# Editing a minibinder against a Burkholderia isomerase

The target is peptidyl-prolyl cis-trans isomerase from Burkholderia multivorans.

Target sequence: MSVITTASGLKYEDLTEGTGAEAQAGQTVSVHYTGWLTDGQKFDSSKDRNDPFAFVLGGGMVIKGWDEGVQGMKVGGVRRLTIPPQLGYGVRGAGGVIPPNATLVFEVELLAV

Starting binder: MSEEEKLQRNMDRMKKMFEIAEEFKKEVKGKSREEKIKILEEKMKEIDKYAIPPMSDEPYQKMDKLI

Every structure and binding outcome described here is computed rather than measured.

## D48T

Binder D48, in helix 2, rests against target G95 and hydrogen-bonds to its backbone. Can threonine stand in?

Computed binding is essentially unchanged, and the starting design remains the incumbent, the best so far. Threonine only grazes G95, so that hydrogen bond seems dispensable.

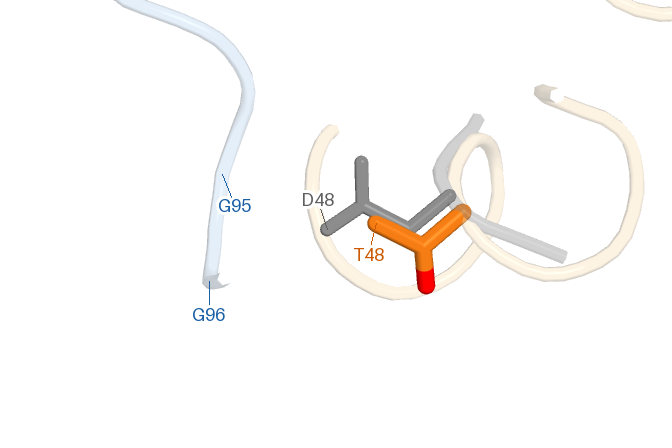
D48T beside target G95 and G96, with the old side chain gray, the new one orange and target residues blue. In every panel, a dashed line is a polar contact in that particular model; the text goes by what most predictions agree on, which may be fewer bonds.

## P53A

In the binder's loop, P53 touches target F43 and D44, and its backbone hydrogen-bonds to Y33. What happens with alanine?

The mutant ties in silico and is not kept. Alanine preserves the backbone bond and the F43 contact, suggesting that proline's ring adds little.

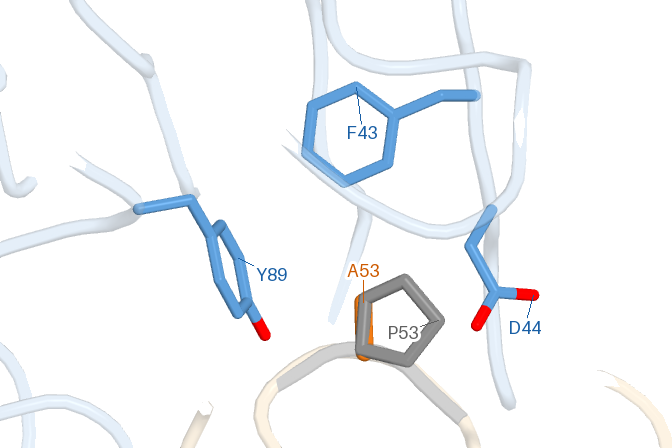
P53A with target F43, D44 and Y89.

## N10P

Binder N10, in helix 1, lies against target F53 and hydrogen-bonds to the backbone of A54. How does proline fare?

Predicted binding is far weaker. Proline still meets F53 but lacks the hydrogen bond, and binder E3 and L7 also lose contacts. It probably distorts the helix as well as removing a polar anchor.

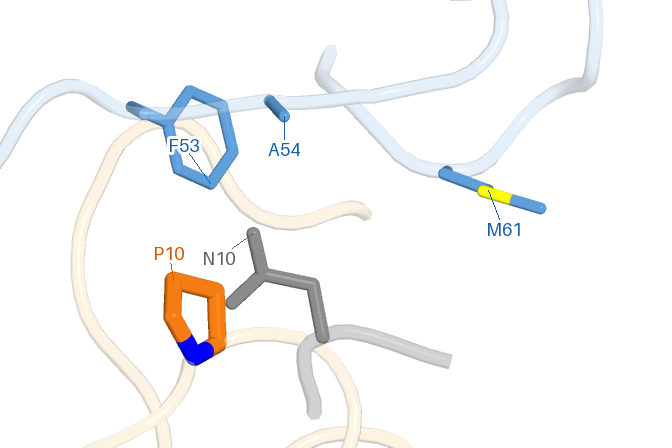
N10P with target F53, A54 and M61.

## I52Y

Binder loop residue I52 leans on target F53. What does tyrosine do here?

This mutant is a poorer predicted binder. Tyrosine sits against target R49 instead, and binder D48 loses its hydrogen bond. The ring may fit awkwardly in this spot.

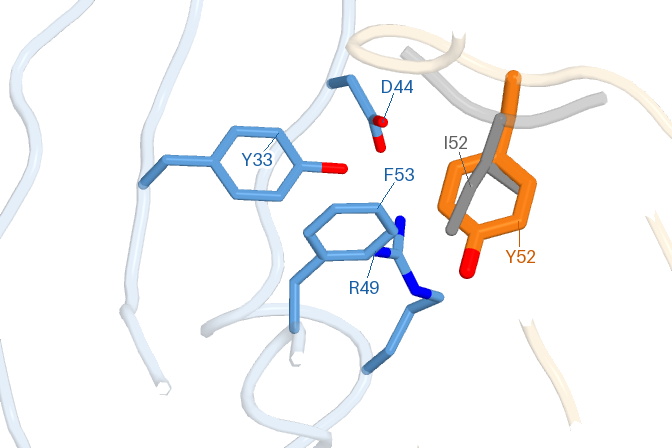
I52Y among target Y33, D44, R49 and F53.

## P54Y

Binder P54 nestles among target Y33, F53, V62, W66 and F106, making a backbone hydrogen bond with I63. Does this pocket take a tyrosine?

Computed binding goes down sharply. No reliable bound arrangement emerges, so new contacts cannot be described. The hydrophobic pocket likely suits proline's compact ring and cannot hold a much larger one.

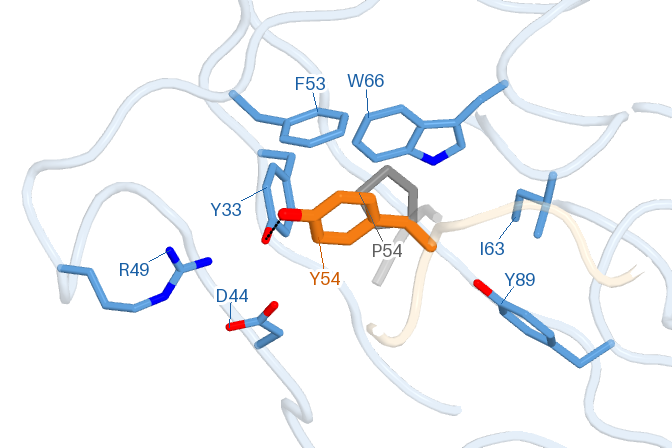
P54Y with surrounding target residues, including Y33, F53, I63 and W66.

## M44L

Binder M44, in helix 2, lies along target R92. Does leucine make a difference?

Predicted binding holds level, so the incumbent stays. Leucine hardly reaches R92 and binder D48's hydrogen bond disappears, implying that neither contact matters much.

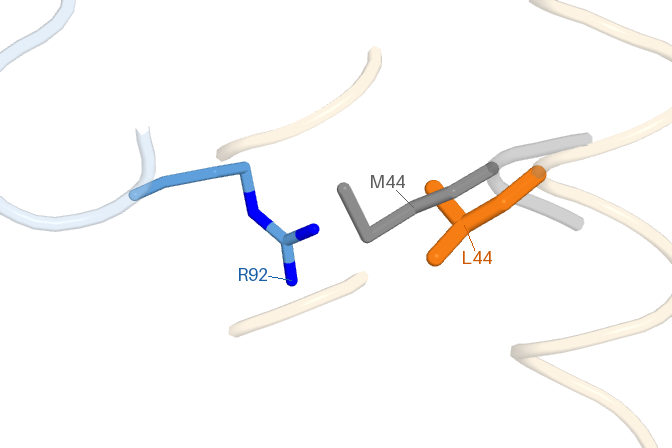
M44L beside target R92.

## S56F

Binder loop residue S56 touches target M61 and V62 and shares a backbone hydrogen bond with M61. What follows from phenylalanine?

The mutant underperforms badly in silico. Those contacts all survive, binder D57 gains a salt bridge to target R92, and binder D48 loses its hydrogen bond. The contacts do not explain so large a drop, though the bulky ring may strain the loop.

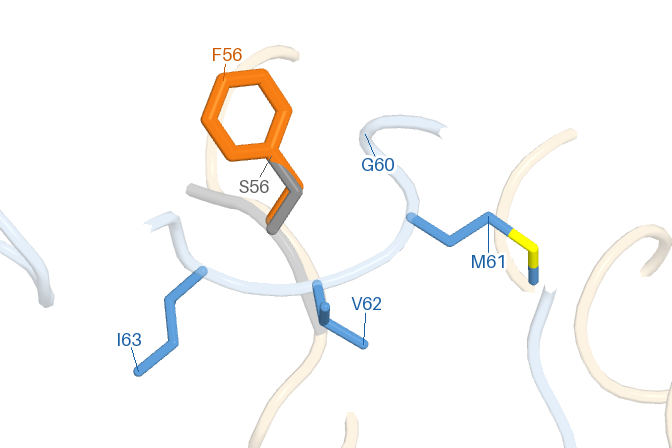
S56F with target G60, M61, V62 and I63.

## L7S/S56A

Binder L7, in helix 1, covers target T28, A54, F55, V56 and M61, while binder S56 meets M61 and V62. How do two smaller side chains fare?

Predicted binding is weaker. S7 reaches only target A54, and A56 keeps the backbone bond and V62 contact but no longer presses on M61. Binder M44 and D48 also lose contacts. Losing leucine's hydrophobic coverage is a plausible cause, but the edits cannot be separated.

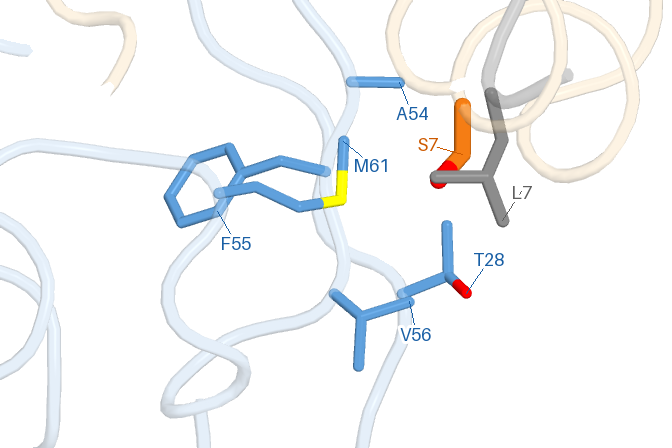
L7S with target T28, A54, F55, V56 and M61.

## D57E

Binder D57, in helix 3, sits against target Y89. What does an extra methylene group change?

The mutant is a better predicted binder and becomes the incumbent. Glutamate keeps Y89 and forms a salt bridge with target K64. Binder S56 gains a hydrogen bond to target G60's backbone, while binder I52 slips off target F53. The longer reach may help, directly or by resettling the loop.

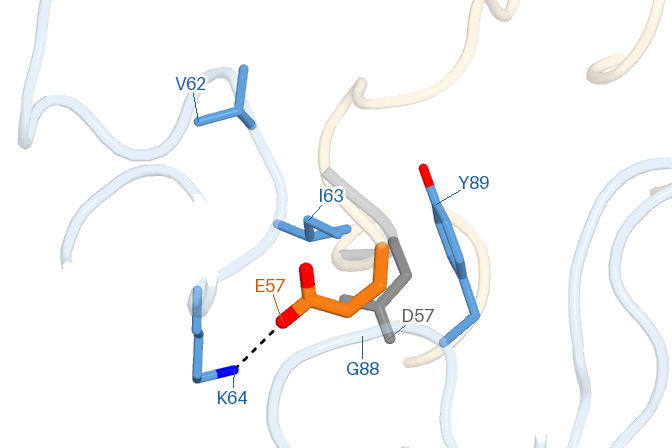
D57E with target residues including K64, G88 and Y89.

## D48N

In the new incumbent, binder D48 still touches and hydrogen-bonds to target G95. What about its uncharged counterpart?

Computed binding goes down. Asparagine touches G95 without the bond, and binder S56 loses its bond to target G60 and its packing against M61. Since threonine was tolerated in the starting design, the loop changes may matter more than the lost charge or G95 bond.

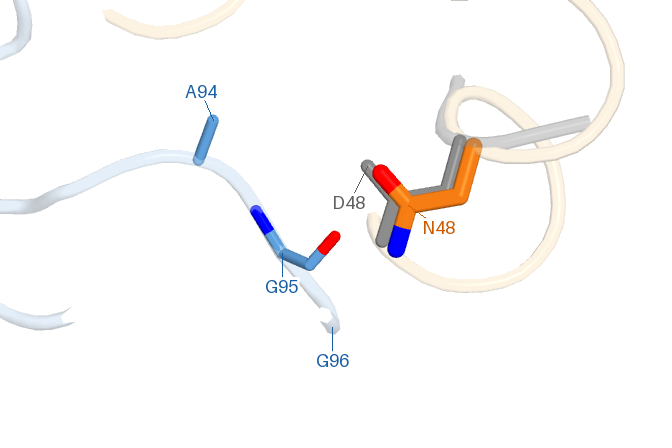
D48N beside target A94, G95 and G96.

## I52E/P53F

Binder I52 now only brushes target Y33, D44 and R49, while binder P53 touches F43 and bonds to Y33 through its backbone. What do an acid and an aromatic ring do together?

The mutant outperforms in silico and takes over as incumbent. E52 meets target F53 and forms a salt bridge with R49, despite the like charge of target D51 nearby. The new phenylalanine contacts target F43, Y89, A94, V97 and I98, its backbone bonding to D44. Binder Y60 also reaches target Y89, though binder P54 loses target F106. Both charge pairing and hydrophobic burial could contribute.

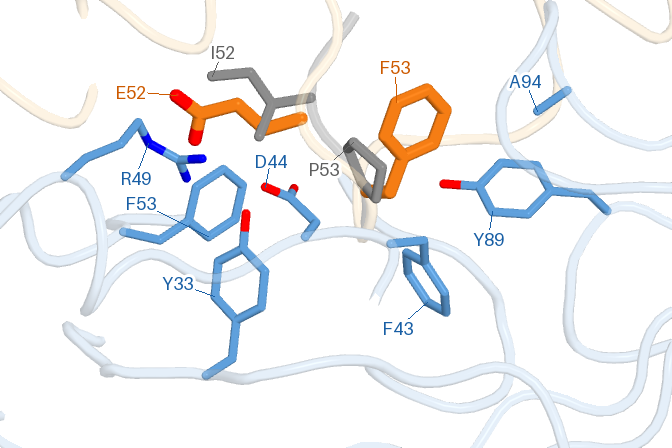
I52E/P53F with target residues including F43, D44, R49, Y89 and A94.

## K6R

Binder K6, in helix 1, scarcely contacts target D51, P52 and A54. Does arginine behave differently?

Predicted binding is stronger, making this the incumbent. R6 forms a salt bridge with D51 and lies against P52, and binder E3 now touches target T28. Arginine's long, flat-ended side chain probably reaches the acid more readily.

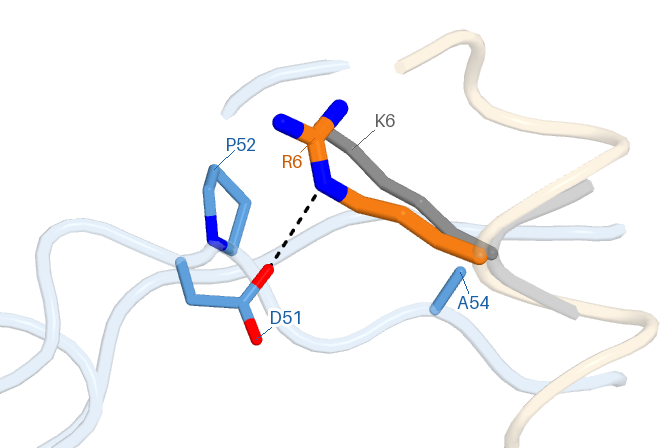
K6R with target D51, P52 and A54.

## E3I/E57A

Binder E3 touches target T28, while binder E57 pairs with target K64 and contacts Y89. What comes of making both nonpolar?

Computed binding stays about the same, and the pair is not adopted. I3 spreads across target T28, V29 and S30, while A57 keeps Y89 without the salt bridge. A gain may offset a loss, or both edits may matter little.

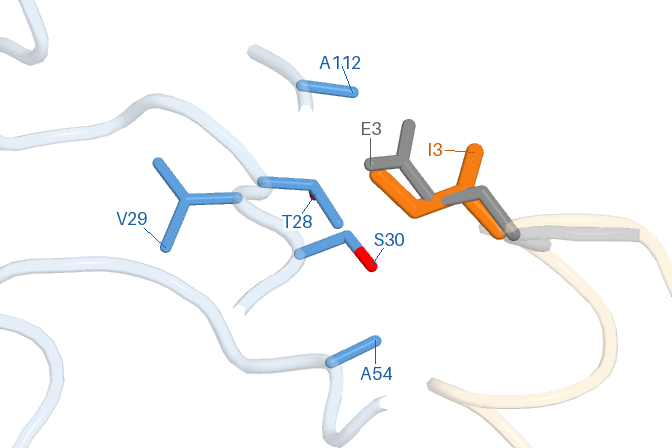
E3I with target T28, V29, S30, A54 and A112.

## F53N

Binder F53 sits among target F43, Y89, A94, V97 and I98, with a backbone bond to D44. How does asparagine compare?

The mutant is a much poorer predicted binder. Asparagine keeps F43 and hydrogen-bonds to D44 and Y89, but leaves A94, V97 and I98, and binder E52 stops packing against target R49. Polar bonds apparently cannot replace the ring's hydrophobic burial in this design.

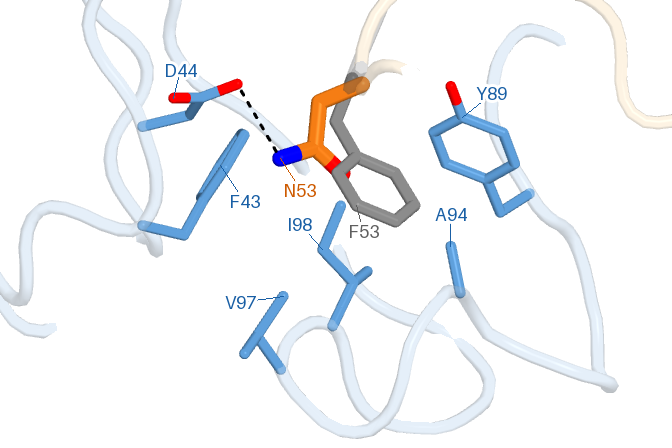
F53N among target F43, D44, Y89, A94, V97 and I98.

## Q61M

Binder Q61, in helix 3, makes only glancing contact with target Y89. What does methionine change?

The mutant matches the incumbent in silico and does not replace it. Methionine does settle against Y89, but this peripheral contact seems to add little.

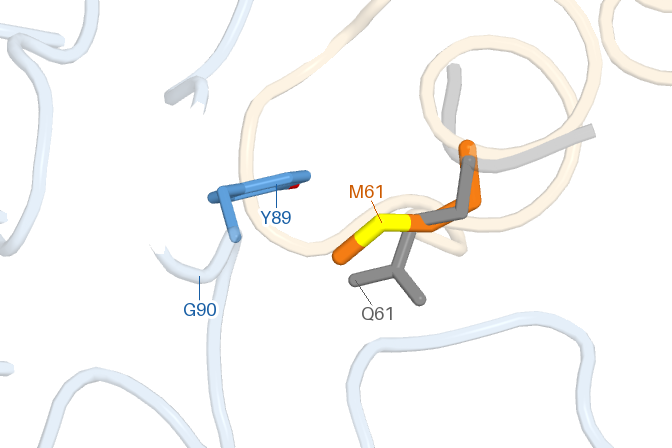
Q61M beside target Y89 and G90.

## Q61W

Binder Q61 still just skims target Y89. How does tryptophan fare?

Computed binding goes down steeply, and the incumbent stands. Tryptophan finds no lasting target contact, and binder M44, D48 and E52 each lose one. Its bulk may shift the binder, though the contacts give no clear explanation.

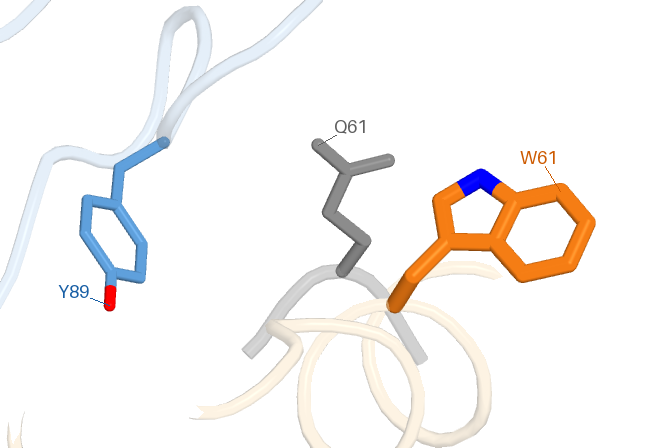
Q61W beside target Y89.

## What the predictions favor

The best design carries K6R/I52E/P53F/D57E. It is a far better predicted binder than the start, with a confidently modelled interface.

Final binder: MSEEERLQRNMDRMKKMFEIAEEFKKEVKGKSREEKIKILEEKMKEIDKYAEFPMSEEPYQKMDKLI

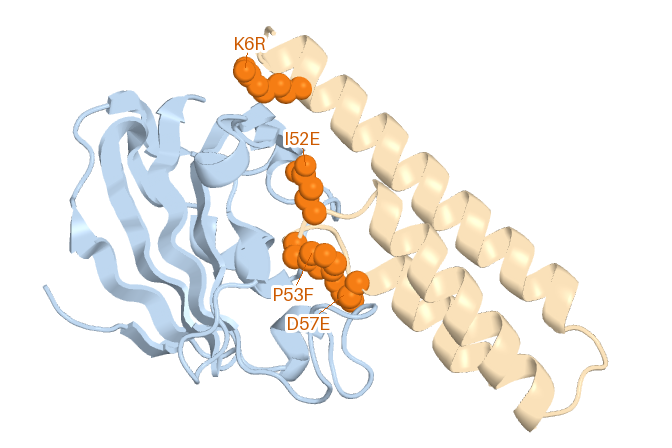
The final complex, with the target pale blue, the binder pale orange and side chains that differ from the start as orange spheres.

The predictions favor a binder loop that serves neighboring hydrophobic sites: compact proline at 54 in the pocket around target W66, and phenylalanine at 53 against target F43, Y89, V97 and I98. A small residue at 56 appears to suit the close backbone approach to target M61.

In helix 1, they favor asparagine at 10 bonding to target A54 and, less certainly, leucine at 7 over target F55, V56 and M61. Around the rim, they favor complementary charges, most clearly arginine at 6 facing target D51. Glutamates at 52 and 57 pair with target R49 and K64, though neither salt bridge is shown to be essential.

Binder positions 3, 44, 48 and 61 tolerate some substitutions without predicted gain. The edits to avoid are proline at 10, asparagine at 48 or 53, and the bulky aromatics tried at 52, 54, 56 and 61.